The binder covers a mixed surface of a SnoaL-like domain-containing protein from Bacteroidota: strands bearing hydrophobic and polar side chains, loops carrying acidic ones, and a neighbouring helical stretch.

Target sequence: METMNLPEVVSELVKAQNRHDSIVYANCFAETAVVVDEGQTYNGRTEIERWIKNANENYKIIMKPVRYTETGLTGVLSAEVSGSFDGSPLVLHYHLVFIDGFIQSLKVSI

The binder is an antibody Fv with this starting sequence: VH: EVTLKESGPALVKPTQTLTLTCTFSGFSLSDGGFQAGWIRQPPGKALEWLANIDVSDNKTYNPSLKNRLTISKDTSKNQVVLTMTNMDPVDTATYYCARSLYGLLLVWGQGTMVTVSS VL: DIQMTQSPSSLSASVGDRVTITCLASEDIDRYLAWYQQKPGKAPKLLIYAAEYLFSGVPSRFSGSGSGTDYTLTISSLQPEDFATYYCQQVYTVPYTFGGGTKVEIK

Predicted starting complex, target first:
């Protein structure tokens, strides 16, 4: 597995995802952060924690980073995402906005 | 392995309502996030996307079909249902259901041919 | 609605040929593009998603490229089982429209 130059908070997010640790995952986000996934919006750490806990329970997701690009306070993590869903694995894109070393927003897309 | 099978009438008269059912095997709709779409293909013509229903029961429809469509889930029967009102001979097509994710159509059923005629 | 224009509408090719199919979107779809293969009497199968990624189980002779409005499906060495109709689809915005298809026939 190739080492990638990820921001510290993104590296922690990937590790938390792969451990299915919803509390550590949510703590990567600012308290006012927003997640958008498949047209659903999750506001704040409590909703984000619940969202990722449900996703982990339903799909048992593992992320393998493939590419990361960054411009200013935004980044895009491309990751191979595997789990208990049809057509696993898929490459998904995590569109990130940062504030003070935390994730302020995340949008998940293909 | 998840498989999908469409069922419904092969023949529908003009003005009638079509109800199609997509039955899932190898996966329970109650076990997790699952979304599905419906697509049709008139004989010898291109594919047309009809509708999608996501994990949170949000529904999206092709605007050109102007409220003729209703999509729903019945988790107790492991089914996704499409209803299309006011059928017309131009609606004659093979209808497919598909397992969807982020707009992609990952796994398709075999399709069911629906003919609309007098 | 975003219009998807495929070209050519049909082509004839021999086993071993390199085949290129083009899909043009009427507006920028930001690589939200899928390619499907459909054989006569069968349901389509997903080949490529997000313009460039191979779906699970798809042979490596298939590849996709493009950005913005212009997208290409390439078959590097055509095999007998590749004679089919190919469709592009944008998944950028509803309705998720398909191209008109490209029929690949044996020469």
């Amino acid at each position: 597995m190739e080492t990638m130059n990820l921001p510290e908070v993104v590296s922690e997010l990937v590790k938390a995802q792969n451990r299915h640790d919803s509390i550590v995952y949510a703590n990567c986000f600012a308290e006012t952060a927003v997640v958008v996934d498949e047209g659903q919006t999750y506001n704040g750490r409590t909703e984000i924690e619940r969202w990722i806990k449900n996703a982990n329970e339903n799909y048992k997701i593992i992320m393998k980073p493939v590419r990361y690009t960054e411009t200013g306070l935004t980044g895009v993590l491309s990751a191979e995402v595997s789990g208990s869903f049809d057509g696993s694995p898929l490459v998904l894109h995590y569109h990130l906005v940062f504030i003070d070393g935390f994730i302020q927003s995340l949008k998940v897309s293909i | 392995e998840v498989t999908l099978k469409e069922s419904g009438p092969a023949l529908v008269k003009p003005t009638q309502t079509l109800t199609l059912t997509c039955t899932f095997s190898g996966f329970s709709l109650s076990d997790g996030g699952f979304q599905a779409g419906w697509i049709r293909q008139p004989p010898g013509k291109a594919l047309e996307w009809l509708a999608n229903i996501d994990v949170s029961d949000n529904k999206t429809y092709n605007p050109s079909l102007k409220n003729r469509l209703t999509i729903s889930k019945d988790t107790s029967k492991n089914q996704v249902v499409l209803t299309m009102t006011n059928m017309d001979p131009v609606d004659t097509a093979t209808y497919y259901c598909a397992r969807s994710l982020y707009g992609l159509l990952l796994v398709w059923g075999q399709g069911t041919m629906v003919t609309v005629s007098s | 609605d975003i219009q998807m224009t495929q070209s050519p509408s049909s082509l004839s090719a021999s086993v071993g040929d390199r085949v290129t199919i083009t899909c043009l979107a009427s507006e920028d779809i930001d690589r939200y593009l899928a390619w499907y293969q459909q054989k006569p009497g069968k349901a389509p199968k997903l080949l490529i998603y997000a313009a460039e990624y191979l779906f699970s189980g798809v042979p490596s002779r298939f590849s996709g490229s493009g950005s913005g409005t212009d997208y290409t499906l390439t078959i590097s060495s055509l095999q007998p089982e590749d004679f089919a109709t190919y469709y592009c689809q944008q998944v950028y915005t509803v309705p998720y429209t398909f191209g008109g298809g490209t029929k690949v026939e044996i020469k």

H: marks heavy-chain residues, L: marks light-chain residues, and target residues have no prefix. Numbering is sequential along each chain, following no antibody scheme. All structures and binding effects here are model predictions, and experiments might show something different. Each design is made from the running best and compared with it.

## Design 1: H:Q35R and H:S56D

Swapping H:Q35R in CDR-H1 and H:S56D in CDR-H2 leaves the design about level with the start by the score. The arginine turns a hydrogen bond with E38 into a salt bridge and a bond to its backbone, while the aspartate only grazes Q40. Elsewhere, H:L101 loses its contact with F85, which may offset the new charge pair. Neither swap is kept.

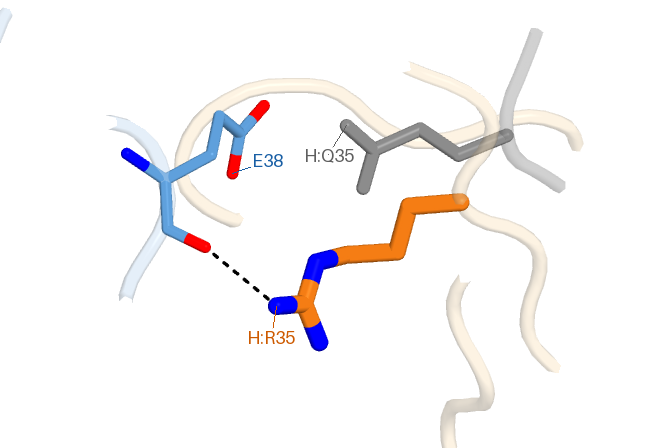
H:Q35R beside E38, with the old side chain gray, the new one orange and target residues blue. Throughout, dashed lines are the polar contacts of just the one model drawn; the discussion ignores those that don't recur across predictions.

## Design 2: H:G32I

With H:G32I in CDR-H1, the design is far less likely to bind, by the model. The glycine lightly touches N58 on the helical stretch, and the variant cannot be placed reliably on the target. A branched side chain may be awkward for the loop in this sequence context, but the contacts do not establish a cause.

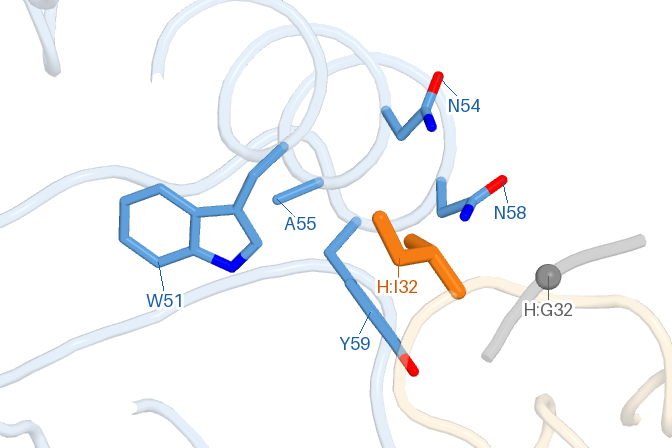
H:G32I laid onto the earlier pose, near W51, N54, A55, N58 and Y59.

## Design 3: H:L106I

The CDR-H3 swap H:L106I improves the modelled interface, and this design becomes the running best. Leucine hardly reaches D86, whereas isoleucine rests against it. H:L101 also gains contact with L90 as L:F55 loses it. The two isomers differ in where they branch, so the benefit probably comes from shape.

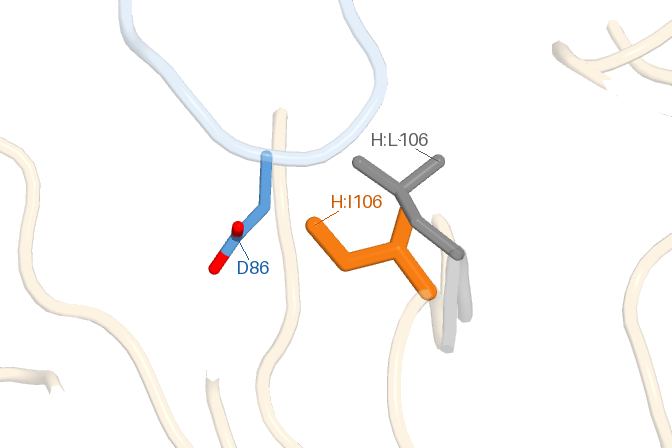
H:L106I beside D86.

## Design 4: L:Y49L

The framework swap L:Y49L is far inferior by the score. Tyrosine lies against L90 and V91 and hydrogen-bonds to the V91 backbone; with leucine, no dependable pose emerges. Leucine is shorter and has no hydroxyl, so it probably cannot hold this strand in the same way.

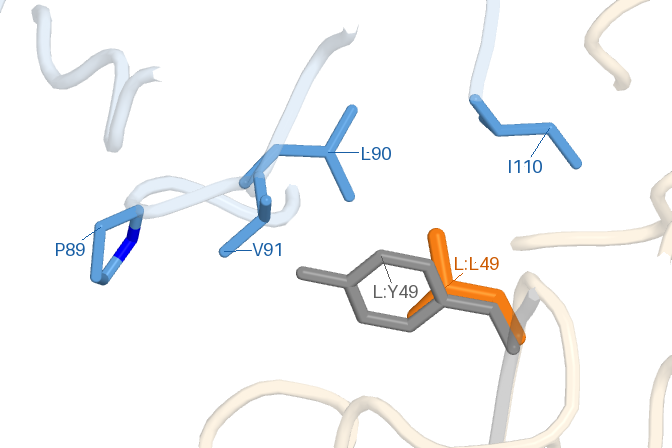
L:Y49L laid onto the earlier pose, near P89, L90, V91 and I110.

## Design 5: H:R99H

H:R99H, in CDR-H3, makes little difference by the score and is not kept. The arginine forms a salt bridge with D86 in the starting design but only brushes it in the running best, so there may be little to lose. Histidine makes no steady contact, while the H:Y102 backbone gains a hydrogen bond to E38.

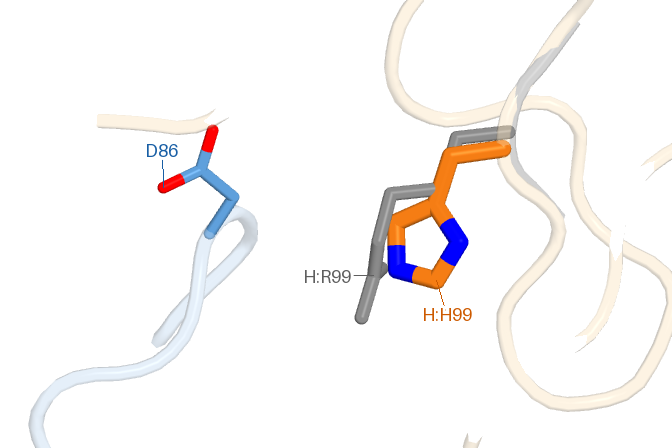
H:R99H beside D86.

## Design 6: H:L101V and H:Y102K

When CDR-H3 takes H:L101V and H:Y102K together, the modelled interface deteriorates sharply. The leucine contacts F85 and L90, while the tyrosine hydrogen-bonds to D37 and nestles among D37, E38, L90, L92, V108 and I110. The variant has no reliable placement. Lysine might suit the acids, but would cover the hydrophobic residues poorly. The shorter valine could also contribute.

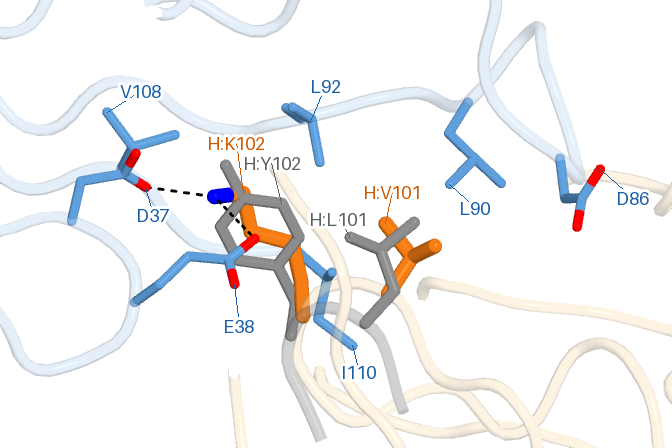
H:Y102K and H:L101V with D37, E38, D86, L90, L92, V108 and I110.

## Design 7: H:G32K

H:G32K leaves the design about as likely to bind, by the model, and glycine stays. Faint contacts with N58 and Y59 give way to equally faint ones with N54 and N58. The flexible lysine seems to find no firm partner, though its tolerance shows that this position can accept a side chain.

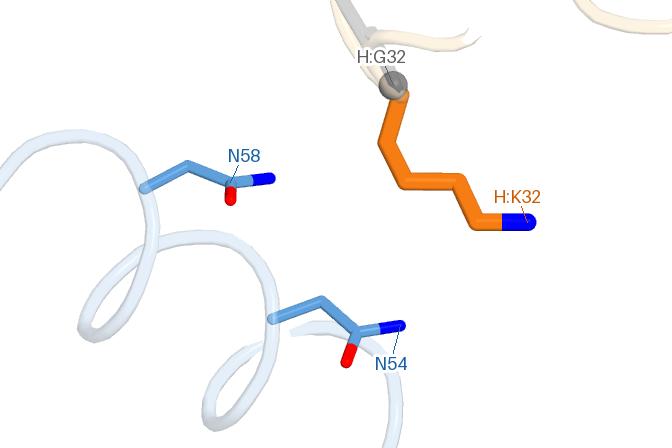
H:G32K near N54 and N58.

## Design 8: H:Q35R and H:I106L

Combining H:Q35R with the reversal H:I106L gives a design that is inferior by the score. Arginine again makes a salt bridge and a backbone hydrogen bond with E38, which glutamine here only skims, but leucine loosens the contact with D86. The H:Y102 backbone also bonds to E38, and L:F55 regains L90. Given design 3, losing isoleucine is the likelier cause: added contacts need not add up to a better design.

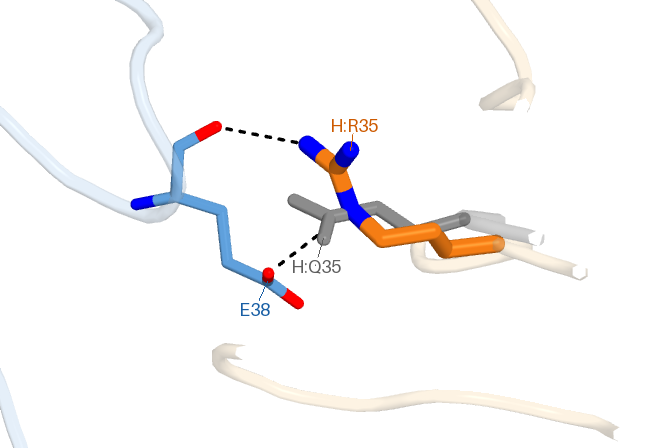
H:Q35R beside E38.

## Design 9: H:D54E and L:V91L

The modelled interface holds about steady with H:D54E in CDR-H2 and L:V91L in CDR-L3, and neither is kept. The acid's glancing contacts shift from E38 and Q40 to E38 and G39, while leucine, like valine, scarcely meets I110. Each swap adds a carbon without making a firm contact.

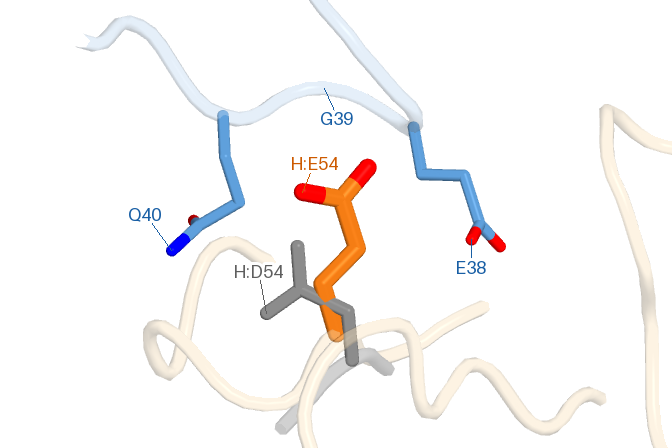
H:D54E near E38, G39 and Q40.

## Design 10: L:Y53V

By the model, L:Y53V in CDR-L2 makes binding much less likely. The tyrosine lies across the target's V91 and H93, and the valine variant finds no convincing pose. A short, branched side chain probably cannot span the strand surface that the ring covers.

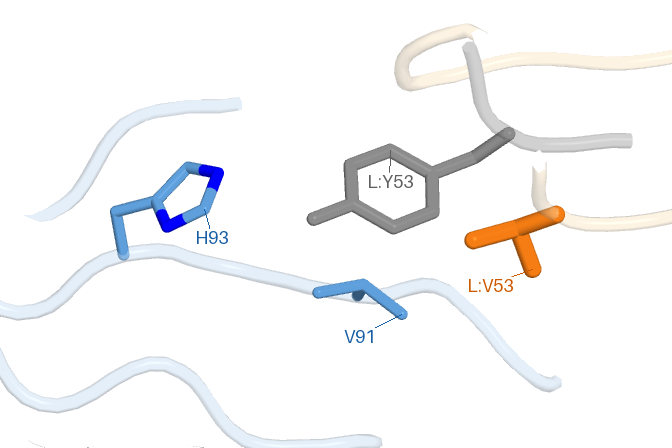
L:Y53V beside the target's V91 and H93.

## Design 11: H:Y102M and H:I106H

The CDR-H3 pair H:Y102M and H:I106H is far inferior by the score. Methionine is hydrophobic but lacks the ring and hydroxyl that tyrosine brings to the patch around D37 and L92. Histidine replaces the isoleucine resting on D86. With two swaps and no trustworthy pose, the loss cannot be assigned to either.

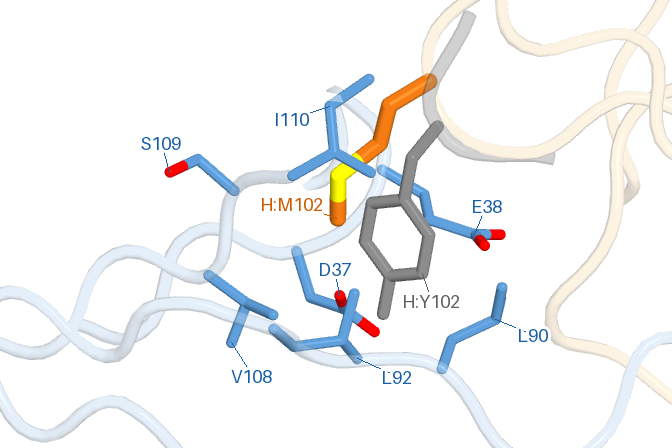
H:Y102M among D37, E38, L90, L92, V108, S109 and I110.

## Design 12: H:G33Y

With H:G33Y in CDR-H1, the design is superior by the score and becomes the running best. Glycine barely reaches E38 and Y59. Tyrosine hydrogen-bonds to D37 and W51 and presses against D37, E38 and Y59, while the H:Y102 backbone gains a bond to E38. A ring with a polar tip appears well suited to bridging the strand and helix here.

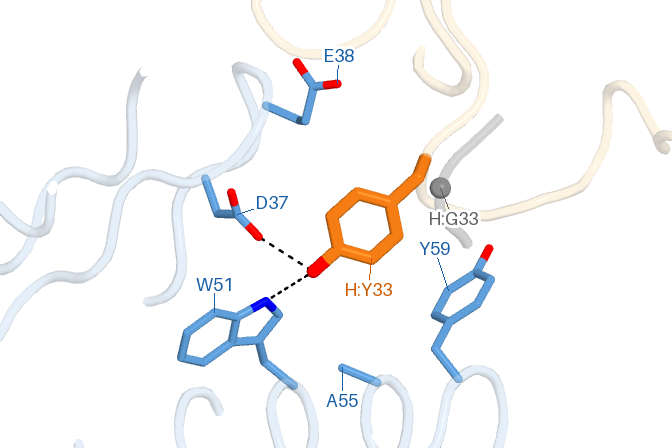
H:G33Y among D37, E38, W51, A55 and Y59.

## Design 13: H:Y102D

The modelled interface deteriorates severely with H:Y102D alone. No reliable pose remains once the tyrosine's broad contacts, from D37 across to I110, are removed. Aspartate is probably too small and polar for the hydrophobic patch, and would bring a negative charge close to D37 and E38.

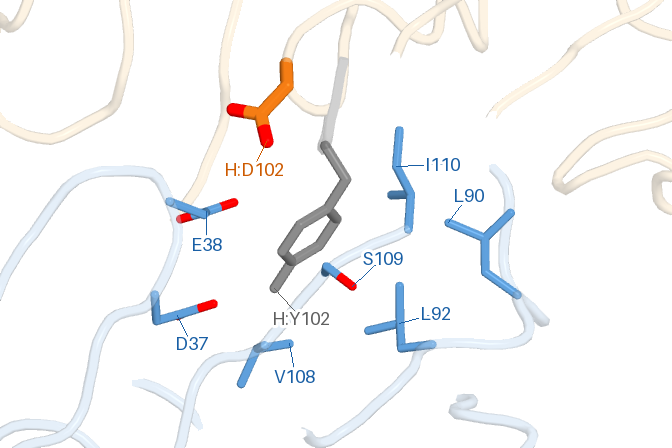
H:Y102D among D37, E38, L90, L92, V108, S109 and I110.

## Design 14: H:G32I and H:S56N

Together, H:G32I and H:S56N make the design more likely to bind, by the model, and both join the running best. Isoleucine leans on N54, where glycine has no steady contact. Asparagine keeps serine's hydrogen bond to Q40 and adds packing there, and H:V107 gains contact with D86.

Recall that H:G32I alone is far inferior by the score in design 2. The neighbouring H:Y33 may now position the loop differently, but H:I106 and H:N56 also differ from that design. A swap's effect can depend on its background, and neither of these two can take sole credit.

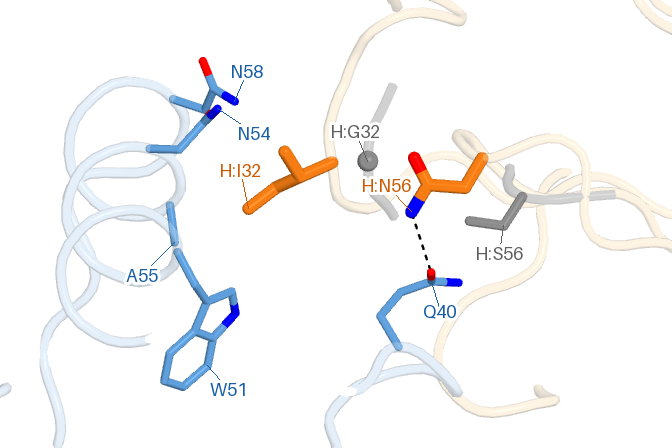
H:S56N and H:G32I with Q40, W51, N54, A55 and N58.

## Design 15: L:Y49W

L:Y49W yields a design far inferior by the score. Tyrosine contacts L90 and bonds to the V91 backbone, whereas the tryptophan variant cannot be confidently positioned. Since both smaller leucine and larger tryptophan fare badly, the site seems to need tyrosine's particular shape, its hydroxyl, or both.

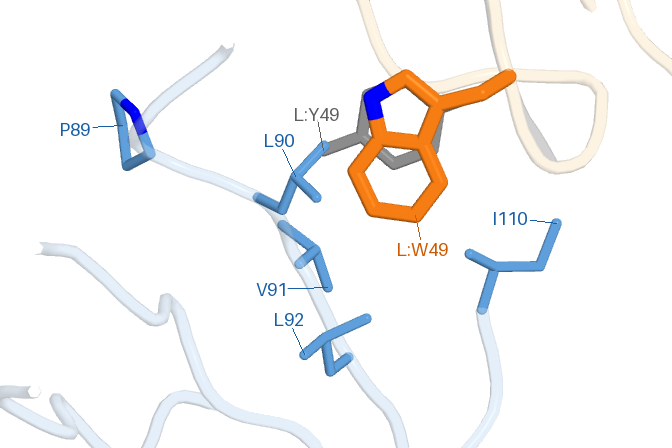
L:Y49W laid onto the earlier pose, near P89, L90, V91, L92 and I110.

## Design 16: H:Y33A

After H:Y33A, the modelled interface deteriorates. Alanine still meets Y59 but gives up the hydrogen bonds to D37 and W51 and the packing against D37 and E38. Elsewhere, H:V107 loses D86 and L:Y32 gains packing with S109. This supports design 12: tyrosine's reach appears to matter beyond simply replacing glycine.

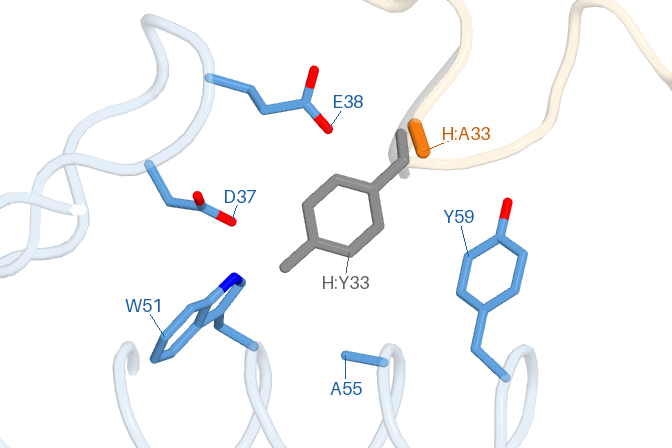
H:Y33A among D37, E38, W51, A55 and Y59.

## Design 17: H:Y102W

The H:Y102W design is less likely to bind, by the model. Tryptophan preserves the hydrogen bonds to D37 and E38 and most of the packing, trading close contact with D37 for L90. The loss is milder than with aspartate, suggesting that an aromatic ring helps, but such similar contacts do not clearly explain the preference for tyrosine.

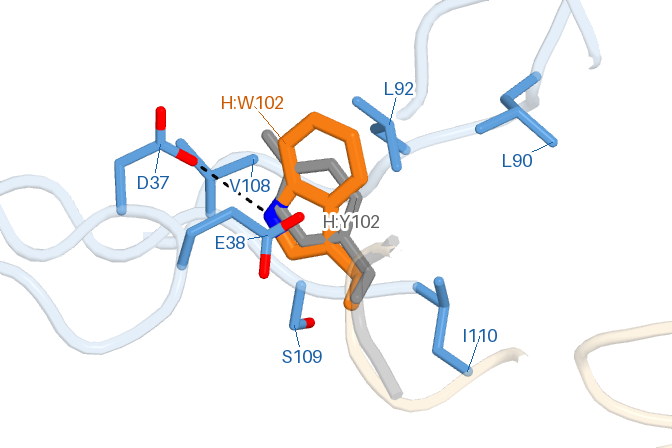
H:Y102W among D37, E38, L90, L92, V108, S109 and I110.

## Design 18: H:D54R and L:Y49F

Pairing H:D54R with L:Y49F makes the modelled interface deteriorate greatly. Arginine reverses the charge of a residue that hydrogen-bonds to Q40, and phenylalanine lacks the hydroxyl for bonding to the V91 backbone. No dependable pose results. The missing hydroxyl fits the other swaps at L:Y49, but the arginine could equally be responsible.

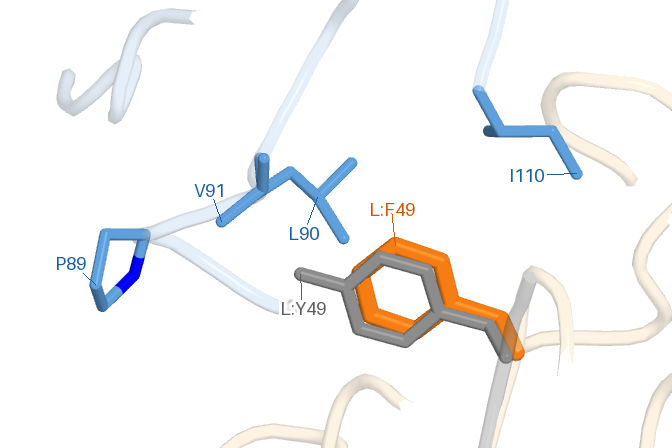
L:Y49F laid onto the earlier pose, near P89, L90, V91 and I110.

## What the predictions favor

The overall best is design 14, which carries H:G32I, H:G33Y, H:S56N and H:L106I. It is far superior to the start by the score, and its interface is predicted with confidence.

Final sequence: VH: EVTLKESGPALVKPTQTLTLTCTFSGFSLSDIYFQAGWIRQPPGKALEWLANIDVNDNKTYNPSLKNRLTISKDTSKNQVVLTMTNMDPVDTATYYCARSLYGLLIVWGQGTMVTVSS VL: DIQMTQSPSSLSASVGDRVTITCLASEDIDRYLAWYQQKPGKAPKLLIYAAEYLFSGVPSRFSGSGSGTDYTLTISSLQPEDFATYYCQQVYTVPYTFGGGTKVEIK

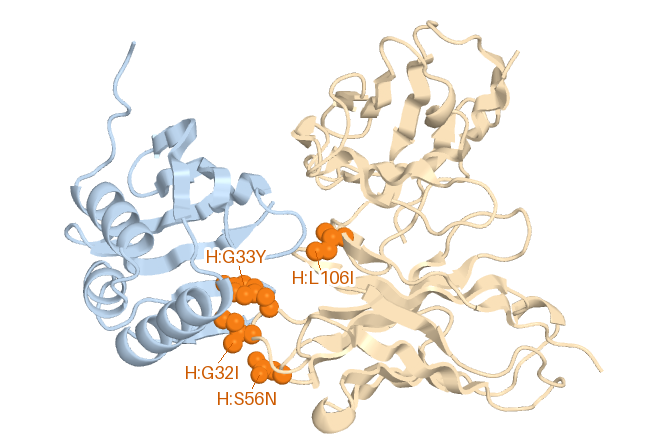
The final complex, with the target pale blue, the binder pale orange and side chains that differ from the start as orange spheres.

The predictions favor tyrosines where this target offers a broad surface, often beside a hydrogen-bond partner. H:Y102 links D37 and E38 to L92, V108 and I110, while H:Y33 joins D37 to W51 and Y59. L:Y49 covers L90 and bonds to the V91 backbone, with L:Y53 lying alongside on V91.

Around these, the model prefers isoleucine to leucine at H:106, against D86. With H:Y33 present, it also favors the pairing of H:I32 against N54 and polar H:N56 at Q40.

The swaps to avoid are those that replace any of the four tyrosines, above all with an acid at H:102; even tryptophan falls short at H:102 and L:49. Designs that add a salt bridge to E38, or lengthen side chains that only graze the target, show no predicted gain.